Client: My target is beta-hydroxyacyl-ACP dehydratase: MEFTIAHDHPCLPGHFPGRPLVPGVVILERVVEAAEAAGAAPGTCWQWPQVKFLQPLLPGQTARIELDRDGRRWRFRVLHDGTPLASGELKAGGT

The starting design is an antibody Fv, numbered sequentially along each chain: VH: EVQLVESGGGLVQPGGSLRLSCAASGFSINDYYIHWVRQAPGKGLEWVGWIQAARDKTDYADSVKGRFTISADTSKNTAYLQMNSLRAEDTAVYYCAREKRFYLPLDYWGQGTLVTVSS VL: DIQMTQSPSSLSASVGDRVTITCRASQDVSEFLAWYQQKPGKAPKLLIYSADSLESGVPSRFSGSGSGTDFTLTISSLQPEDFATYYCQQTLLFPRTFGQGTKVEIK

A model of the two together, with the target as the first chain:
């Protein structure tokens, strides 16, 4: 799954005037959307055992989400041109 | 079965040009990054560059930028390394390799093809 | 560029020995580290990815550990077929960079 956050996206004001960055929460929202497209049930209660932000995502950059599923556990990576920007795990919670 | 087969290596004079081929089977190169890695005789491994065929996107090591061009023909499931302005230090075995999806290292390698740049 | 430094450059060991090879990155590469084995005249073979995950078909005597800047490949009981050169590679940033290699000789 690929996505790009436009320069006029509502999340960018207040995320560093003069140097806009895509907020981590927006990136993680896209990871959940990718998991749902890959078969996760809508409305899944997700746990985030690990999340690392390795490089910033700038507006206009295309990011690619990769997932690796092992049962209820999903490993994710977010990349721009082959460079990891974020990595971690999300786990479908039972309760 | 995943395979990569390099061809096109040989002897070339300094300043010359050579094109290497990397024929893939058992997967589509449109779905993977393909890397070129070289190894000078008796030396270690050096990353040369990569291509994402689906987006026609490439990148190169500084040592080869402006001289080498990576391309792909997805209809032939083949990647290419065009080497121009060759120098003696470009003498090496050239490997093509597939990037393991999600994890990023190189999980399948070709056998390599030798390029010798000598007068 | 991220420099990868392996230690030792070479070693000799007996069949059955525990062998440890280290790799240091010049900056934090998180878990984005791979190990390769290369036998003379052959292409490299992936052993370990993500610092500690064993590639399918690789014997369980191989293991990887570490994160950040310091990484280790361990062969728990050296076999005759493990005579090879071993390389680490960081996969976080471009250019991808390899360690200089560690030659393992069987005594």
């Amino acid at each position: 799954m690929e996505f790009t956050i436009a320069h006029d996206h509502p999340c960018l004001p207040g995320h560093f005037p003069g140097r806009p960055l895509v907020p981590g929460v927006v990136i993680l929202e896209r990871v959940v959307e990718a998991a749902e497209a890959a078969g996760a049930a809508p409305g899944t209660c997700w746990q985030w055992p690990q999340v690392k932000f390795l490089q910033p995502l700038l507006p206009g950059q295309t990011a690619r989400i990769e997932l690796d599923r092992d049962g209820r556990r999903w490993r994710f990576r977010v990349l721009h041109d082959g460079t990891p920007l974020a990595s971690g795990e999300l786990k479908a919670g039972g309760t | 079965e995943v395979q990569l087969v390099e061809s096109g290596g040989g002897l070339v004079q300094p300043g010359g040009s050579l094109r290497l081929s990397c024929a893939a089977s058992g997967f589509s190169i449109n779905d993977y990054y393909i890397h070129w890695v070289r190894q000078a005789p008796g030396k270690g491994l050096e990353w040369v560059g990569w291509i994402q065929a689906a987006r026609d996107k490439t990148d190169y090591a500084d040592s080869v930028k402006g001289r080498f061009t990576i391309s792909a023909d997805t209809s032939k499931n083949t990647a290419y390394l065009q080497m121009n302005s060759l120098r003696a230090e470009d003498t090496a075995v050239y490997y093509c390799a597939r990037e393991k999806r999600f994890y990023l290292p190189l999980d399948y390698w070709g056998q390599g093809t030798l390029v010798t740049v000598s007068s | 560029d991220i420099q990868m430094t392996q230690s030792p450059s070479s070693l000799s060991a007996s069949v059955g020995d525990r062998v440890t090879i280290t790799c240091r990155a010049s900056q934090d590469v998180s878990e984005f580290l791979a190990w390769y084995q290369q036998k003379p005249g052959k292409a490299p073979k992936l052993l370990i990815y993500s610092a500690d995950s064993l590639e399918s078909g690789v014997p369980s005597r191989f293991s990887g550990s570490g994160s950040g800047t310091d990484f280790t490949l361990t062969i728990s009981s050296l076999q005759p077929e493990d005579f090879a050169t071993y390389y680490c590679q960081q996969t976080l940033l471009f250019p991808r960079t390899f360690g200089q290699g560690t030659k393992v000789e069987i005594k």

How does it sit?

Consultant: Heavy F102 lies across the target strands carrying E66 to D68 and R75 to R77. Heavy Y33, W50 and K57 and light F94 and R96 surround the target's D81–G82 loop, while heavy L104 and light F32 and L92 gather around target P84. These structures and every effect I describe are computed predictions, with no lab measurement behind them.

Client: Heavy Q52 just grazes target R64. Is Q52->D predicted to strengthen binding?

Consultant: No, predicted binding gets far weaker. The mutant has no reliable placement on the target, so contacts cannot explain why an acid near an arginine fares so poorly.

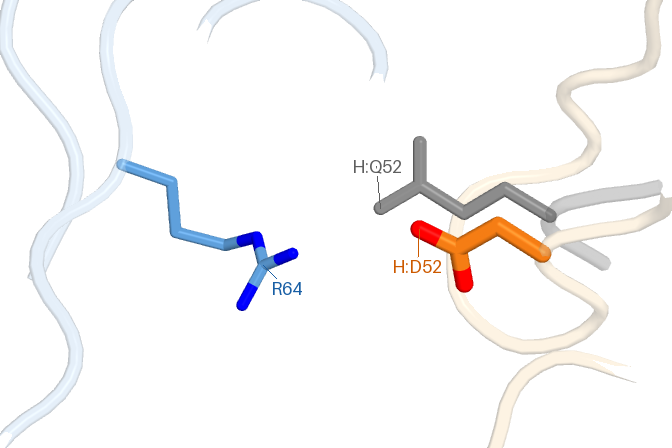
Heavy Q52->D near target R64, with the old side chain gray, the new one orange and the target blue. Throughout, dashed lines are the polar contacts of just the one model drawn; the description keeps to bonds found in a majority of the models.

Client: Light L92 rests on target P84. Is modelled complex formation favoured or disfavoured by L92->F?

Consultant: Neither; it is predicted to be about the same. The ring reaches target L54 and Q55 as well as P84, but heavy R101 loses its salt bridge to target E66, and heavy R55 nears the like-charged target R64. These changes may cancel out.

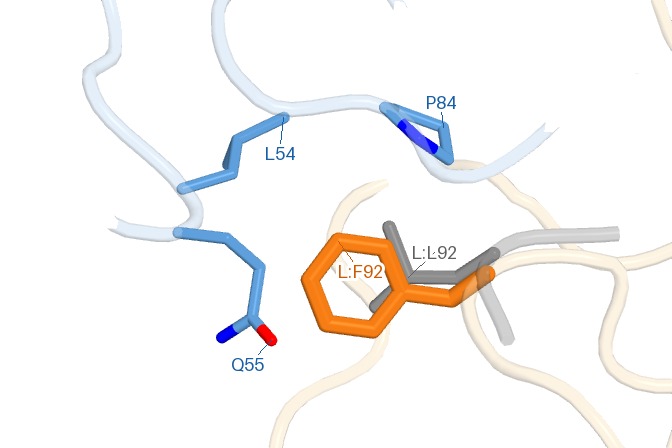
Light L92->F with target L54, Q55 and P84.

Client: Light F32 sits against target L54, R77 and P84. Is the F32->A mutant a poorer predicted binder than the running best?

Consultant: Yes, a far poorer one in the prediction, with no dependable bound arrangement. A methyl group probably cannot fill the space the ring occupies between those residues.

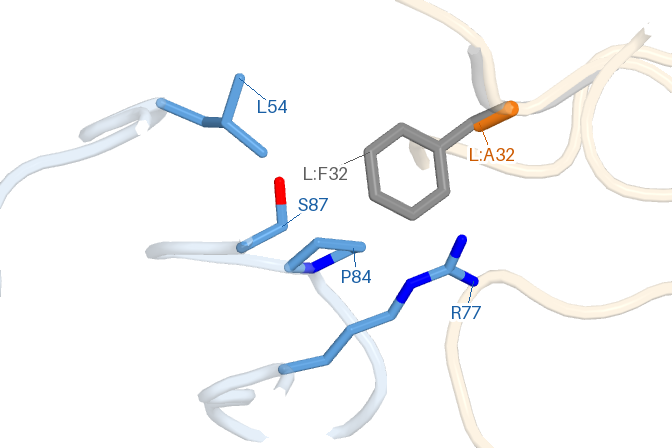
Light F32->A laid onto the earlier pose, with target L54, R77, P84 and S87.

Client: Heavy F102 covers target E66 to D68 and R75 to R77. What consequence does F102->Q have?

Consultant: Computed binding becomes much weaker, and the docking is uncertain. Although charged, these target side chains have nonpolar stems, which likely suit a flat ring better than a flexible amide.

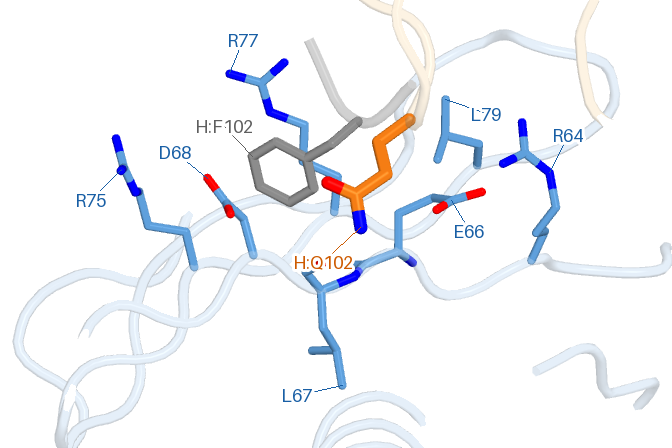
Heavy F102->Q laid onto the earlier pose, with target residues including E66, D68, R75 and R77.

Client: Heavy K57 leans on target D81 and forms a salt bridge with it. Tell me what K57->S does to predicted affinity.

Consultant: It lowers predicted affinity sharply, leaving no trustworthy pose. Serine is short and neutral, so it presumably replaces neither lysine's reach nor its charge.

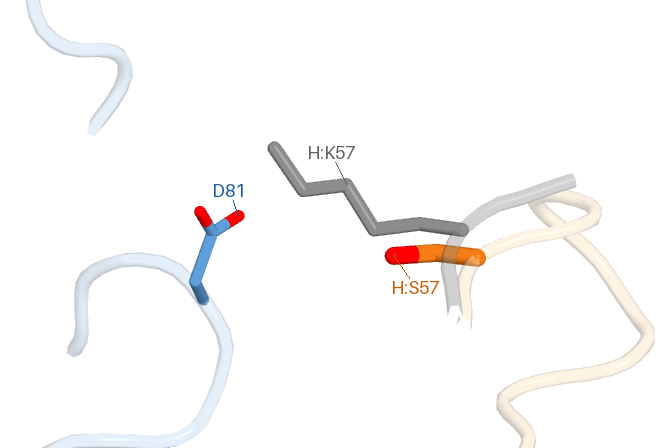
Heavy K57->S beside target D81.

Client: Heavy S28 makes no lasting contact with the target. Would S28->D likely compromise the binder's hold?

Consultant: Unlikely; the modelled hold stays about the same. Aspartate does not engage the target either, which probably explains the indifference. The starting design remains the running best.

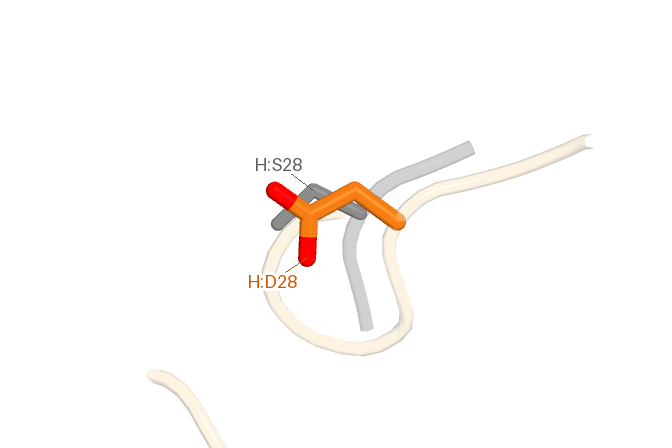
Heavy S28->D, with no target residue near enough to draw.

Client: Light T91 only brushes target P84. Is T91->L expected to strengthen binding?

Consultant: Yes, it strengthens predicted binding, and this mutant becomes the running best. Leucine still only brushes P84, but light L92 gains contact with target L54, while heavy R101 loses its bridge to target E66. The benefit may be indirect, with the larger nonpolar side chain settling its own loop.

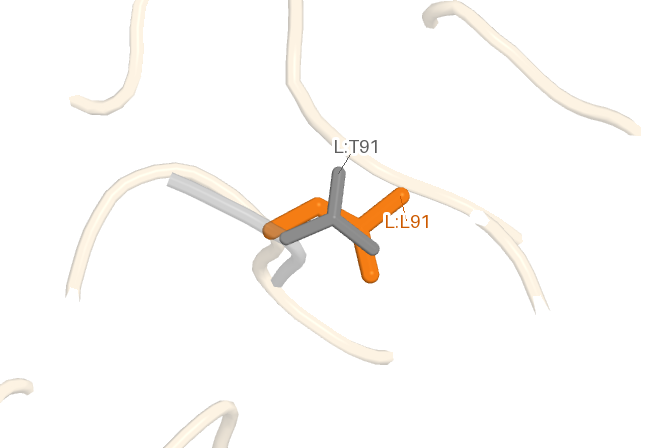
Light T91->L, with no target residue within drawing range.

Client: Heavy Q52 grazes target R64, and light F94 lies against target G82. Is modelled complex formation favoured or disfavoured by heavy Q52->D with light F94->H?

Consultant: Favoured, by prediction, and both mutations carry forward. Light H94 meets target T83, heavy D52 has no persistent contact, and heavy W50 replaces heavy Y33 in packing against target G82. Since Q52->D alone does badly in the starting design, its effect seems to depend on context. Neither mutation can take sole credit here.

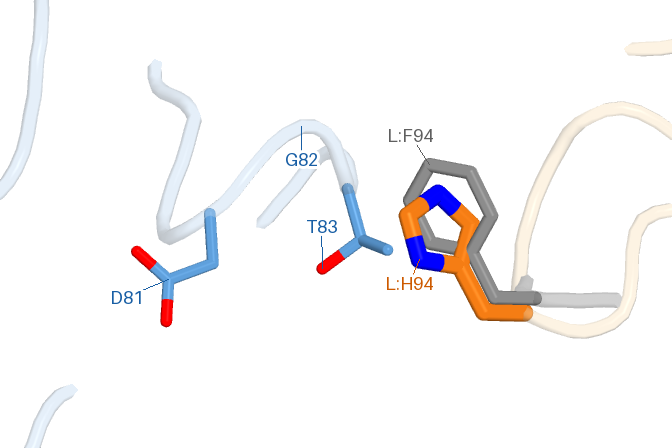
Light F94->H with target D81, G82 and T83.

Client: Heavy W50 now covers target D81 and G82, and light E31 pairs with target K52. Is the mutant with heavy W50->R and light E31->G a poorer predicted binder than the running best?

Consultant: Yes, it is predicted to be far poorer, with no settled position on the target. Losing either the broad ring or the salt bridge could be responsible.

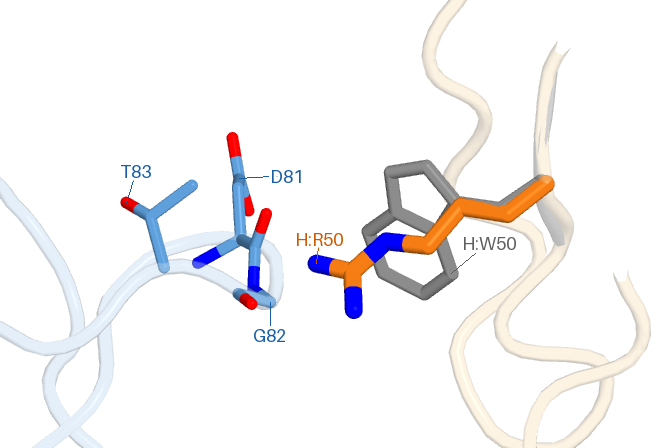
Heavy W50->R laid onto the earlier pose, with target D81, G82 and T83.

Client: Heavy R55 bridges to target E2 and rests against target R64 despite their like charges. Light E31 bridges to target K52. What consequence do heavy R55->D and light E31->D have together?

Consultant: Predicted binding becomes weaker. Heavy D55 puts a negative charge beside target E2, and the shorter light D31 loses target K52 and merely skims target R77. Charge repulsion and lost reach may both contribute.

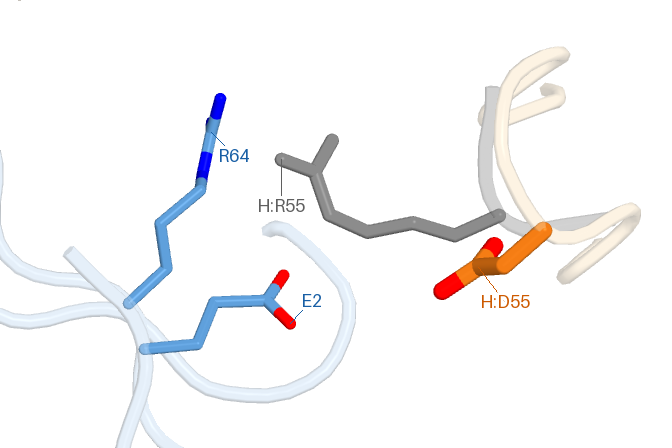
Heavy R55->D with target E2 and R64.

Client: In the running best, heavy Y33 lies against target R64 and hydrogen bonds to it. Tell me what Y33->Q does to predicted affinity.

Consultant: It raises predicted affinity, giving a new running best. Glutamine hardly reaches R64, while heavy K57 regains close contact with target D81. Removing the bulky ring may let the neighbouring target loop seat better, outweighing the lost hydrogen bond.

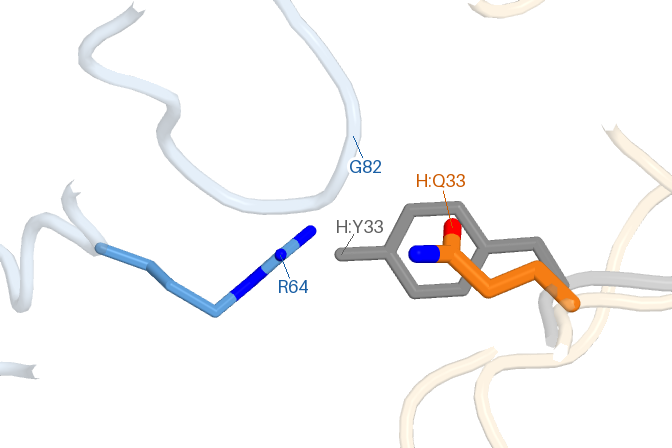
Heavy Y33->Q with target R64 and G82.

Client: Light L91 skims target P84, and light R96 hydrogen bonds to the backbone of target G82. Would L91->W with R96->L likely compromise the hold?

Consultant: Yes, the expected hold is severely compromised, and no convincing complex emerges. Leucine's side chain cannot donate that hydrogen bond, and tryptophan may crowd the site, but their effects cannot be separated.

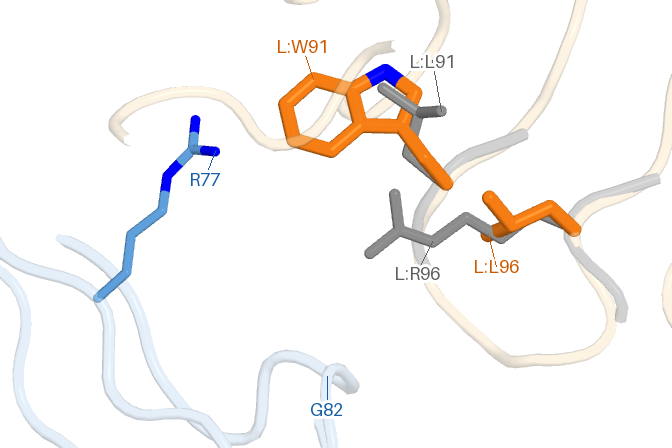
Light L91->W and R96->L laid onto the earlier pose, with target R77 and G82.

Client: Heavy R55 contacts target E2 and R64, and light L91 is at the edge of target P84. Is heavy R55->K with light L91->N predicted to strengthen binding?

Consultant: No, computed binding gets far weaker. Lysine keeps the salt bridge to E2 but loses R64, and asparagine still skims P84. Such modest contact changes explain little, though a polar amide may support the light loop less well than leucine.

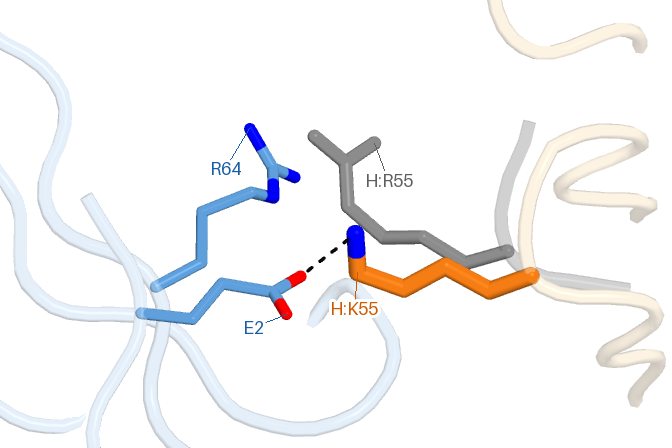
Heavy R55->K with target E2 and R64.

Client: Light L92 nestles against target L54 and P84, while heavy R55 meets target E2 and R64. Is modelled complex formation favoured or disfavoured by heavy R55->Y with light L92->R?

Consultant: Strongly disfavoured in the prediction, with no clear binding mode. Tyrosine cannot keep the salt bridge, and arginine brings charge to a nonpolar patch; either might account for it.

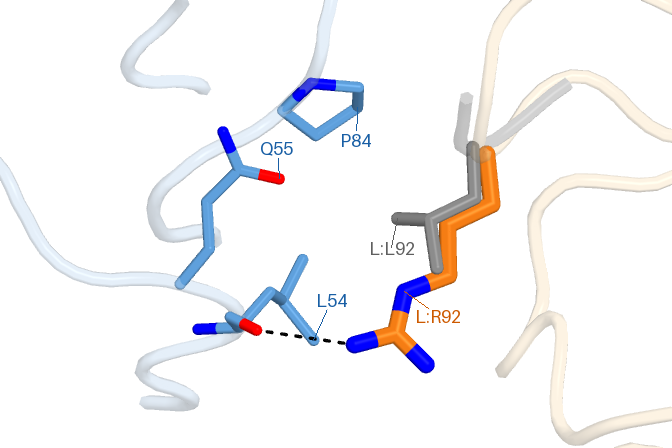
Light L92->R with target L54, Q55 and P84.

Client: Heavy Q33 hardly reaches target R64, and heavy W50 covers target D81 and G82. Is the mutant with Q33->Y and W50->Q a poorer predicted binder than the running best?

Consultant: Yes, a far poorer one as modelled. Tyrosine recovers its hydrogen bond to R64 and lies against R64 and G82, but heavy Q50 only grazes the target loop, and heavy K57 loses its packing against D81. Undoing a helpful mutation probably adds to the cost of losing tryptophan's broad face.

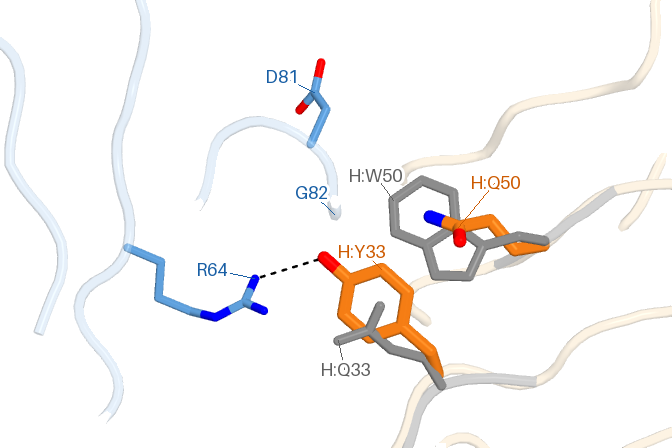
Heavy Q33->Y and W50->Q with target R64, D81 and G82.

Client: Light S30 hydrogen bonds to target K52, and light L92 rests on target L54 and P84. What consequence do S30->F and L92->N have together?

Consultant: Predicted binding becomes much weaker. Light F30 reaches L54 but gives up the hydrogen bond, while light N92 makes only glancing contact with target Q55, T83 and P84. The new ring apparently cannot make up for what is lost.

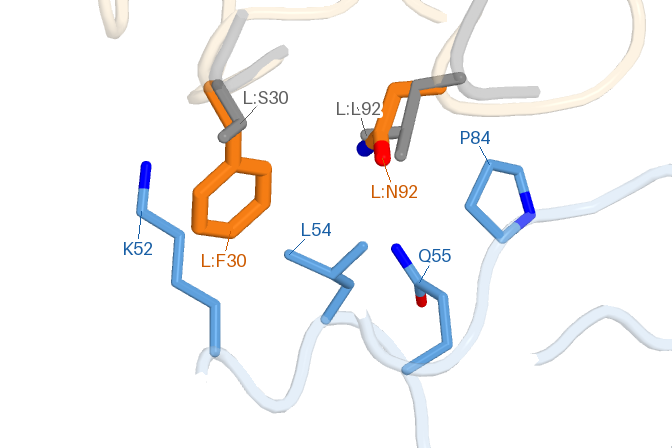
Light S30->F and L92->N with target K52, L54, Q55 and P84.

Client: Which design ranks best overall?

Consultant: The one carrying heavy Y33->Q and Q52->D with light T91->L and F94->H: VH: EVQLVESGGGLVQPGGSLRLSCAASGFSINDYQIHWVRQAPGKGLEWVGWIDAARDKTDYADSVKGRFTISADTSKNTAYLQMNSLRAEDTAVYYCAREKRFYLPLDYWGQGTLVTVSS VL: DIQMTQSPSSLSASVGDRVTITCRASQDVSEFLAWYQQKPGKAPKLLIYSADSLESGVPSRFSGSGSGTDFTLTISSLQPEDFATYYCQQLLLHPRTFGQGTKVEIK

Its predicted binding is far better than the starting design's, though confidence in the modelled interface is moderate.

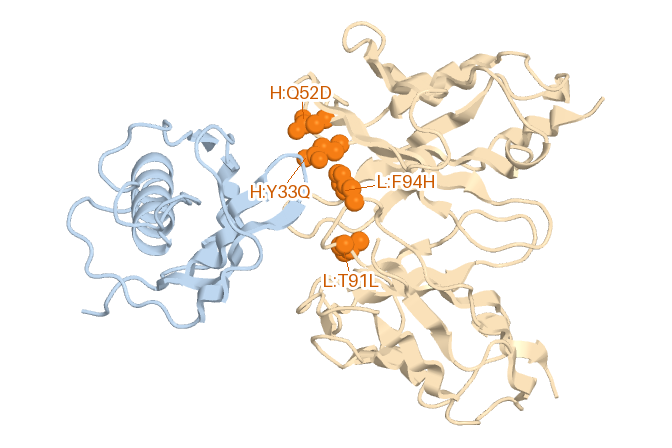
The whole final complex, with the target pale blue, the binder pale orange and side chains that differ from the start as orange spheres.

Client: What does this target want from a binder?

Consultant: The predictions favour aromatic rings at heavy 102, across the target strands, and at light 32, against target L54, R77 and P84, plus a long positive side chain at heavy 57 for target D81. Single mutations support each of these, as well as leucine over threonine at light 91 and glutamine over tyrosine at heavy 33.

Paired mutations suggest, less firmly, keeping heavy W50 and light R96 on the target's D81–G82 loop, heavy R55 opposite target E2, and light S30 and E31 beside target K52. Light 92 appears to need a nonpolar side chain, with leucine and phenylalanine about equal. Light H94, which ends up against target G82, and heavy D52 are supported only as a pair.

The predictions argue against trading the central rings for small or polar side chains, placing an acid beside target E2, or bringing polar or charged groups to the target's L54–P84 patch.